Interviewer: What surface does the binder cover on this Pasteurellaceae tail protein?

Target: MANLMLYQQLLVFLQQKLPARYRKNLLAWMESGTLIDQGKNVTAEGIEIAHIRYKATFLFNELPFNQINVAEIMANIQLWLNENDELRYQLDFADTDFDVDIYDDDTADLTFIVEFQEPITATATKKPAKDTLMIDGISYRINPIEIYIAEEVEVIDD

Starting binder: MTSEEVIRRLGGMVAQGSSVDQLWRWARRQAEKGEPDIWRIVRIIARHPPDDADPREVFRELQ

The predicted pose of the binder on its target:
Amino acid sequence: MANLMLYQQLLVFLQQKLPARYRKNLLAWMESGTLIDQGKNVTAEGIEIAHIRYKATFLFNELPFNQINVAEIMANIQLWLNENDELRYQLDFADTDFDVDIYDDDTADLTFIVEFQEPITATATKKPAKDTLMIDGISYRINPIEIYIAEEVEVIDD
Amino acid sequence: MTSEEVIRRLGGMVAQGSSVDQLWRWARRQAEKGEPDIWRIVRIIARHPPDDADPREVFRELQ
Repeated sequence: MANLMLYQQLLVFLQQKLPARYRKNLLAWMESGTLIDQGKNVTAEGIEIAHIRYKATFLFNELPFNQINVAEIMANIQLWLNENDELRYQLDFADTDFDVDIYDDDTADLTFIVEFQEPITATATKKPAKDTLMIDGISYRINPIEIYIAEEVEVIDD
Repeated sequence: MTSEEVIRRLGGMVAQGSSVDQLWRWARRQAEKGEPDIWRIVRIIARHPPDDADPREVFRELQ
């Protein structure tokens, strides 16, 4: 029922581009954001309550840049955003900032700050419970948002 | 980077399973190029044994 947030989807995609031994070097989390009042937008399966506009940090911690092509990481991030985040074009988001910290001759920290916007949604339910909301006579359960990603949860192979 | 931003990033790293040694190495690199107050953060982390300390307890001390 709950779908991955966009930053989680990008994390999964980027992990698939890394050799398995380096997937744990890639970390991602939500840092800052703003709730945006969009009004109530009823959908076929529920309701959109608001949008959240947020920045997610993608940290390639101690990445072996002589073994991993950093240019490919940069290209894959931009290509994924272009193909998978339609709202980005409509909102005219700023370009993605990145930072590189060389640790030694072979390793660096590579950081990307990616801005996203997506709806906070709730799913209609027939049975009210203490975790449901009543909106215009219909009970809803808020779909969860994960601020941090558990390691290897939802890993999708190809 | 500001001290506040460093603490936020350390929180994310802890949540993602980073060890105390990883926190120390990362924070030190930020201190070398950032605000002088970041060295306070590095020193707090350095008080903890890297092999046995719980990263979550270390992070709480930074709050």

Designer: Mostly strands and neighbouring loops. Binder helix 1 lies over a largely hydrophobic patch, the target's L27, W29 and L59, with E31 alongside. Helix 2 faces the target's acidic E62, D101 and D109. Structures and outcomes here are all computed, with no assay behind them.

Interviewer: What does the binder mutation S18A do?

Designer: It outperforms the starting design in silico and becomes the incumbent. This loop residue only grazes target L27, as serine or alanine, but binder M13 gains contact with L27 and Q16 with target A28. Alanine may help helix 1 settle, although binder K33 loses its salt bridge to target D99.

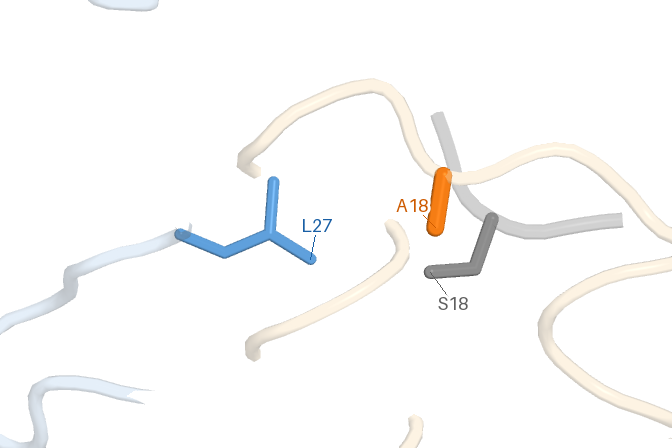
S18A beside target L27, with the old side chain gray, the new one orange and target residues blue. Only one of the repeated predictions is pictured each time, with dashes for its possible hydrogen bonds; some don't hold up in repeat predictions, and the text doesn't count them.

Interviewer: And Q30E, in helix 2?

Designer: Predicted affinity falls, so the incumbent stays. The glutamine brushes target D101 and D109. Glutamate puts a negative charge close to D101, probably causing repulsion, and binder R29 loses its salt bridge to D109.

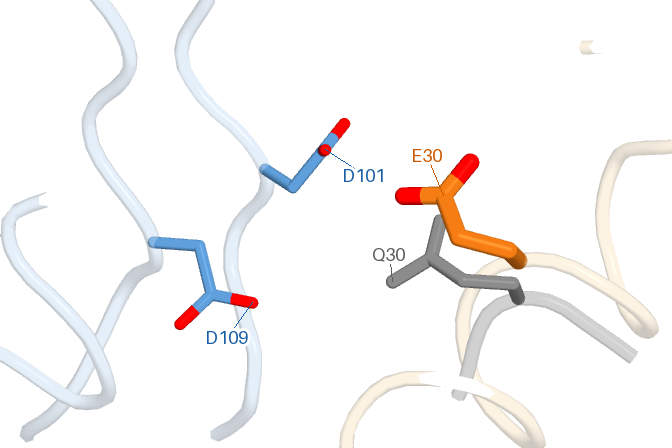
Q30E with target D101 and D109.

Interviewer: What about W24Y, on the same helix?

Designer: It comes out ahead in the prediction and is carried forward. Neither ring keeps steady contact with the target, so contacts don't explain the gain.

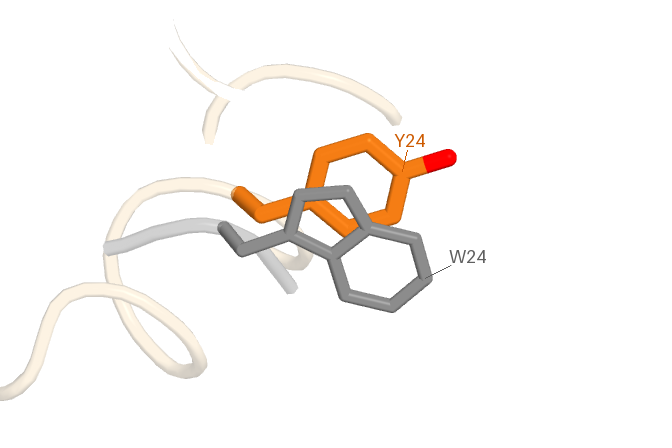
W24Y, with no target residue near enough to draw.

Interviewer: How does R9Q with K33R fare?

Designer: Predicted affinity falls steeply. In helix 1, R9 rests against target W29 and T57 and pairs with E31; glutamine keeps only W29. In helix 2, R33 adds a salt bridge to target D99, while binder R29 swaps target E62 and D109 for D101. The reduced contact at position 9 may matter, but neither mutation is isolated.

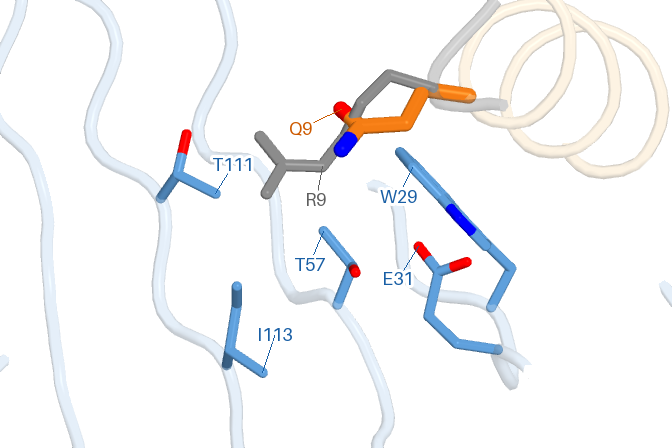
R9Q with target W29, E31, T57, T111 and I113.

Interviewer: And Q22A with W26Y, both in helix 2?

Designer: That variant underperforms in silico. Alanine cannot make the glutamine's hydrogen bond to target N61. Tyrosine sits against target D109, which the tryptophan only skims, and binder Q16 loses contact with target W29. The missing hydrogen bond is a plausible contributor.

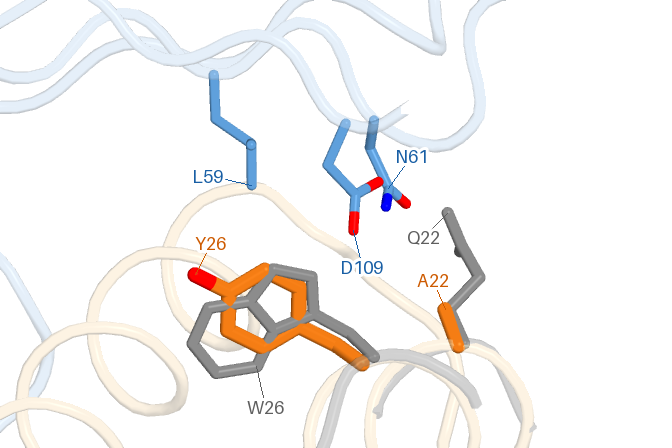
W26Y and Q22A near target L59, N61 and D109, with the old binder laid onto the new pose.

Interviewer: Suppose M13I, A15P, Q22I and Q30Y come together?

Designer: The variant falls far behind, with no reliable binding arrangement predicted. It replaces the methionine lying on target W29 and L59, removes the side chain that hydrogen-bonds to target N61, and puts proline, a helix breaker, in helix 1. Any of these, or the bulky tyrosine, could be responsible.

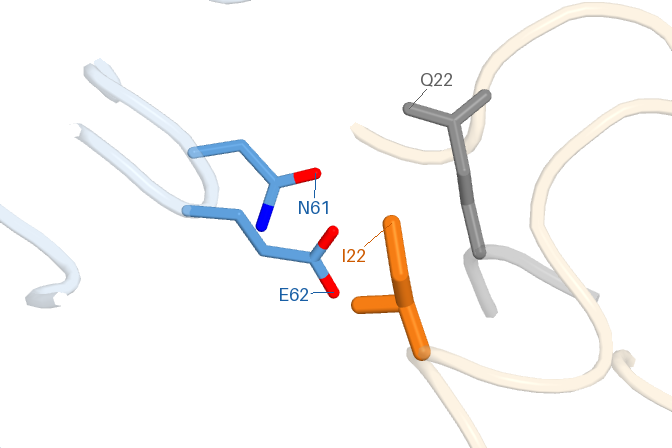
Q22I near target N61 and E62, laid onto the earlier design's pose.

Interviewer: What does W26I do alone?

Designer: It underperforms badly in silico, and its placement on the target becomes uncertain. The tryptophan only lightly touches target L59, N61 and D109, so direct contacts hardly explain this. Its broad ring may support the binder's fold or the surrounding side chains.

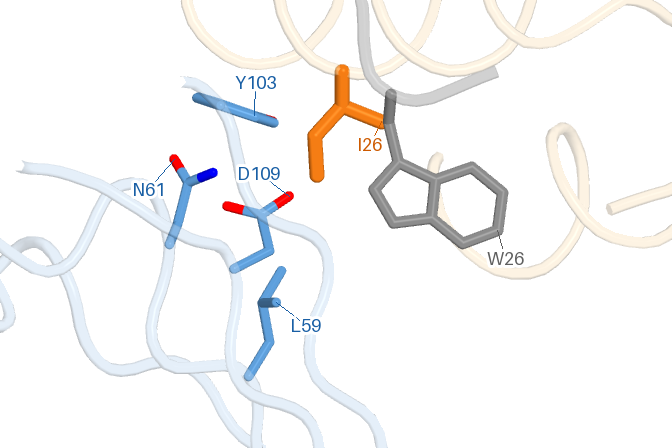
W26I with target L59, N61, Y103 and D109.

Interviewer: How about R9S, G12D, M13S and R25L?

Designer: Predicted binding is far weaker, with no dependable pose. The serines remove long side chains that cover target W29, aspartate brings charge beside that ring, and leucine cannot replace R25's salt bridge to target E62. Their separate effects are unknown.

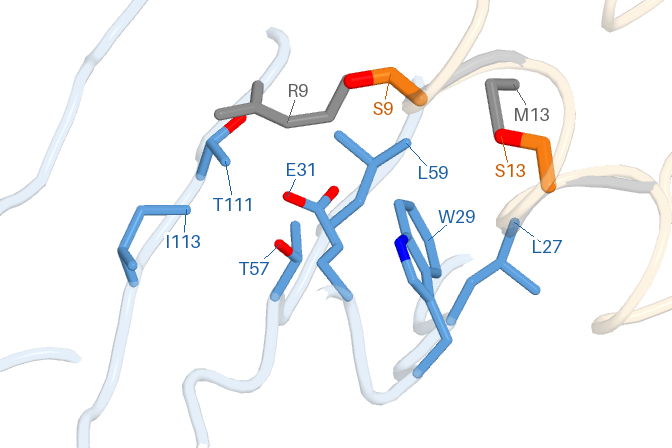
R9S and M13S near target W29, E31, T57 and L59, laid onto the earlier design's pose.

Interviewer: And R25K, in helix 2?

Designer: It is predicted to bind much more weakly. Lysine keeps the positive charge but merely brushes target E62 and Y103. The salt bridge to E62 disappears, as does binder R29's, despite added contacts on helix 1. Arginine's reach and forked hydrogen-bonding tip seem to matter here.

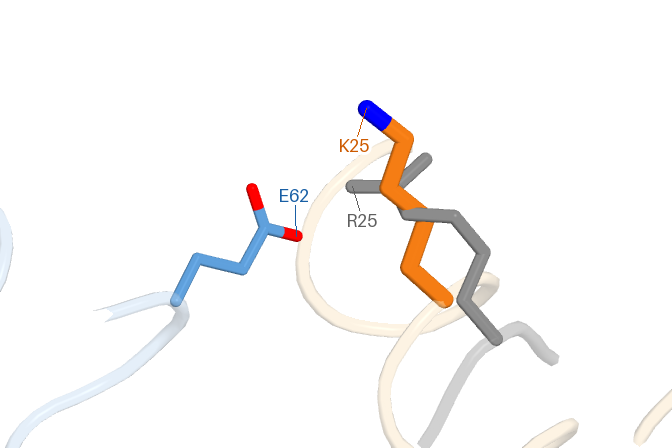
R25K with target E62.

Interviewer: What happens with A15L and R25M?

Designer: They come out far behind in the prediction. In helix 1, position 15 trades a faint contact with target I149 for faint ones with Y148 and A150. Methionine is long but uncharged and loses the bridge to target E62, consistent with the lysine result, though L15 could contribute.

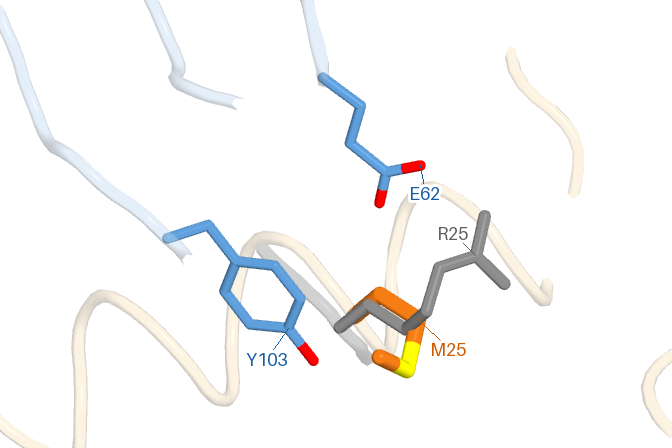
R25M with target E62 and Y103.

Interviewer: And A15E, Q16N, W26I and R29K?

Designer: The variant underperforms heavily in silico, without a trustworthy pose. W26I does that alone, so little can be learned about the others. In the incumbent, Q16 lies along target L27, A28 and W29 and hydrogen-bonds to A28's backbone, which the shorter asparagine might not reach.

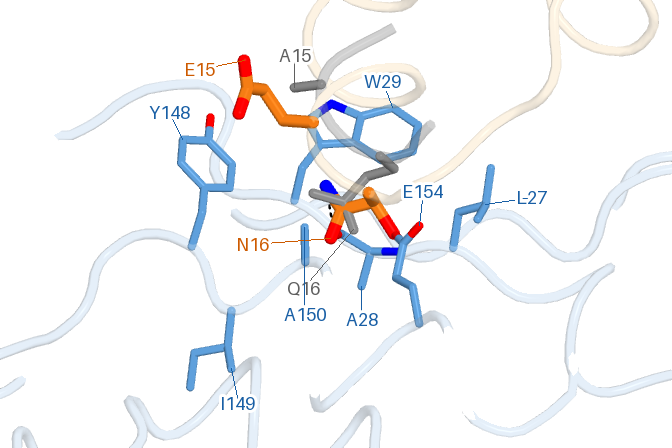
Q16N and A15E with target L27, A28, W29 and Y148 to A150.

Interviewer: What of R9N, Q16I, Q22H and W26K?

Designer: Predicted affinity drops sharply, and the binder's position is unresolved. Asparagine lacks the charge to pair with target E31, isoleucine's side chain cannot hydrogen-bond to target A28, and the ring at position 26 is gone. No single mutation can be blamed.

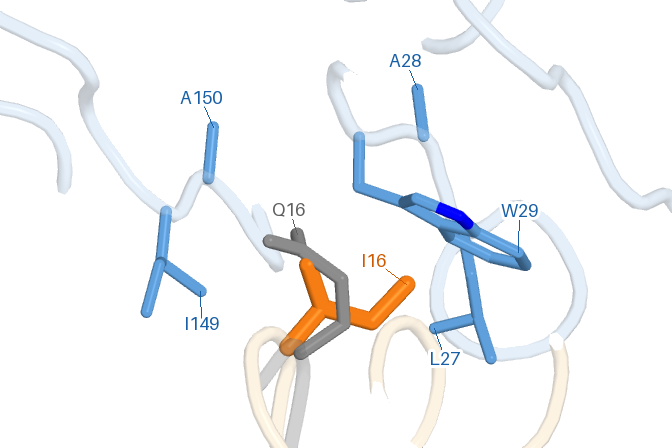
Q16I near target L27, A28 and W29, laid onto the earlier design's pose.

Interviewer: How do A15S, Q22R, I38L and P49D fare?

Designer: Together they are predicted to bind more tightly, making a new incumbent. R22 keeps the hydrogen bond to target N61 and also lies against it. S15 only skims target W29 and A150, while L38 in helix 3 and D49 in a loop make no steady target contact. The pose shifts, and binder R29 leaves target E62 and D109 for D101. R22 may help, but the credit belongs to the set.

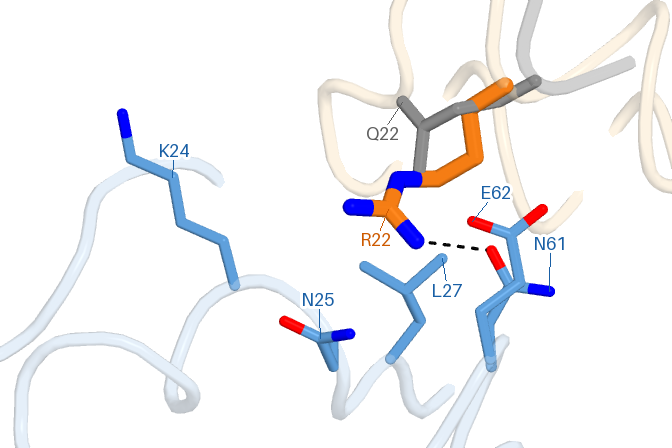
Q22R with target K24, N25, L27, N61 and E62.

Interviewer: And R8M, R9Q, S15G and K33R?

Designer: That variant lands far behind in the prediction, in a shifted pose. M8 loses the arginine's contact with target E31 and Q9 loses the salt bridge to it, while R33 again reaches target D99. Leaving E31 without either partner may be costly, and glycine may loosen helix 1.

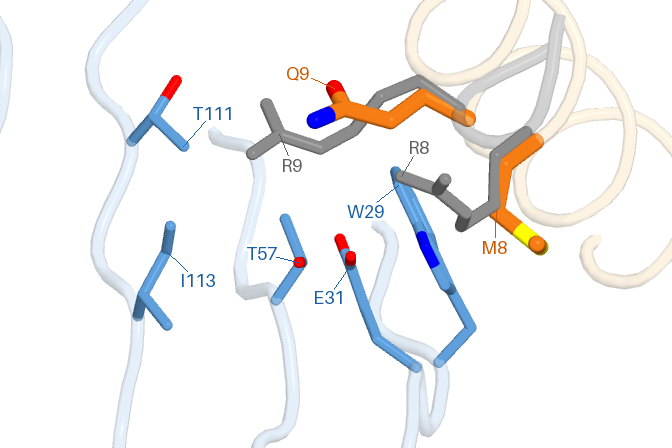
R9Q and R8M with target W29, E31, T57, T111 and I113.

Interviewer: What about R9W with R47A?

Designer: Predicted affinity rises, and this variant takes over as incumbent. Tryptophan gives up the salt bridge to target E31 but spreads across target W29, T57 and T111, and binder R8 now pairs with E31. Position 47, in helix 3, has no steady target contact either way. The broader packing is the likelier explanation, though it isn't isolated.

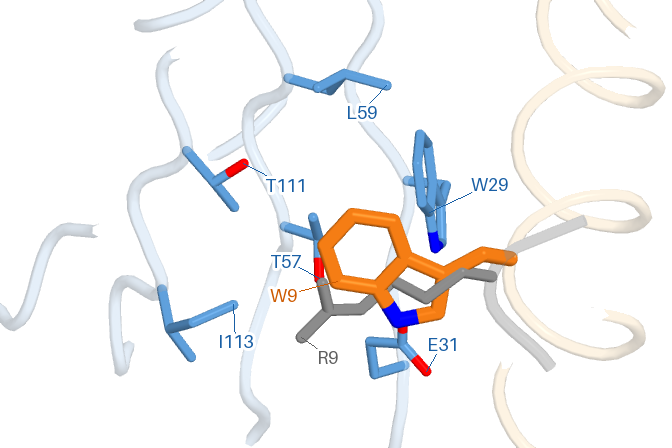
R9W with target W29, E31, T57, L59, T111 and I113.

Interviewer: And A18G, in the loop?

Designer: It comes out behind in the prediction. Glycine loses the light touch on target L27 and may make the loop more flexible. Alanine does better here than either serine or glycine.

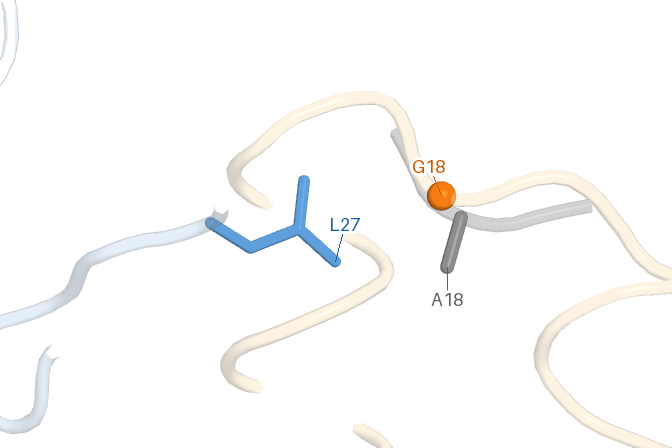
A18G with target L27.

Interviewer: What does R22S do?

Designer: It is predicted to bind more weakly. Serine hardly reaches target N61, losing both the hydrogen bond and the packing. The pose shifts, and binder R29 returns to target E62 and D109, leaving D101 and I102's backbone. This single mutation suggests that position 22 needs reach.

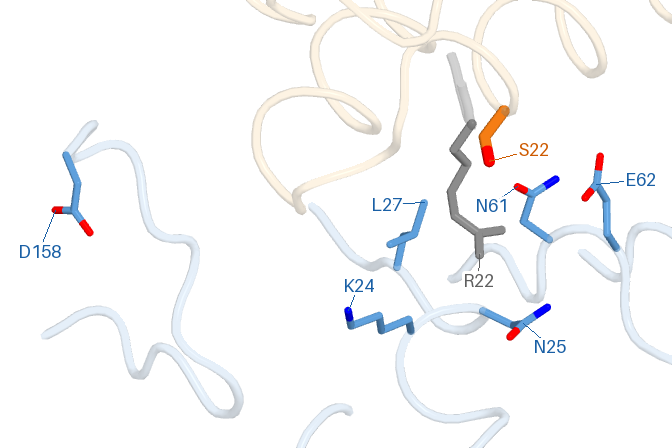
R22S with target K24, N25, L27, N61, E62 and D158.

Interviewer: And D21F, in helix 2?

Designer: It underperforms in silico. Neither residue holds a steady target contact, so the interface offers no explanation.

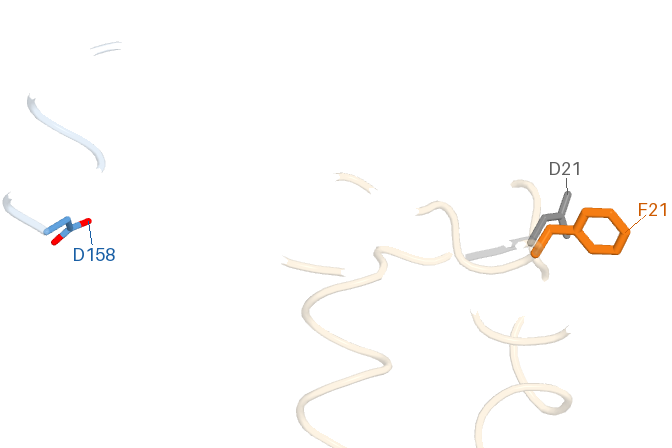
D21F with target D158.

Interviewer: How does G12V fare, in helix 1?

Designer: Predicted affinity falls a long way. Valine presses against target W29, which glycine only grazes, and the pose shifts. Despite new contacts elsewhere, binder M13 loses target W29 and L59, and W9 loses target T111. The added bulk probably stops the helix from seating closely.

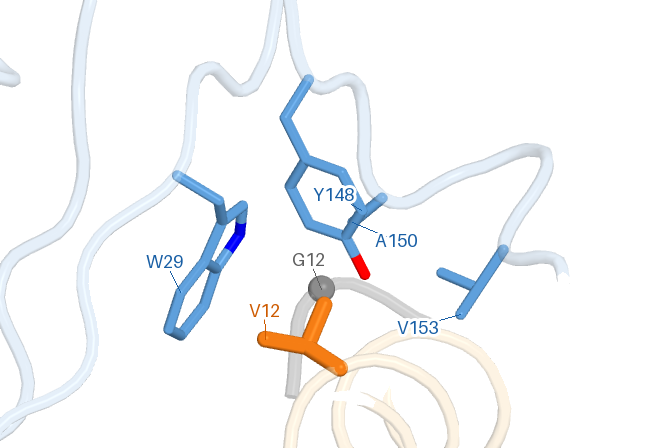
G12V with target W29, Y148, A150 and V153.

Interviewer: Which design is best overall?

Designer: The incumbent carrying R9W, A15S, S18A, Q22R, W24Y, I38L, R47A and P49D. It far outperforms the start in silico, with a confidently predicted interface.

Final binder: MTSEEVIRWLGGMVSQGASVDRLYRWARRQAEKGEPDLWRIVRIIAAHDPDDADPREVFRELQ

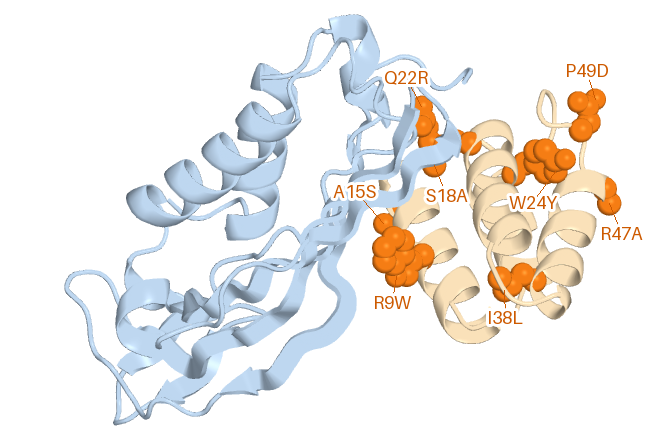
The final complex, with the target pale blue, the binder pale orange and side chains that differ from the start as orange spheres.

Interviewer: So what does this target want from a binder?

Designer: On helix 1, the predictions favor large hydrophobic side chains, W9 and M13, over the patch around target W29, with glycine at 12 leaving room. Binder Q16 hydrogen-bonds to target A28's backbone, R8 pairs with target E31, and alanine suits loop position 18.

On helix 2, they favor long, positively charged side chains: R22 against target N61, R25 paired with target E62, and R29 and K33 at target D101. Binder W26 is worth keeping despite its light contacts.

They disfavor bulk at binder position 12, negative charge at 30, a short side chain at 22, isoleucine at 26, and replacing arginine at 25, even with lysine.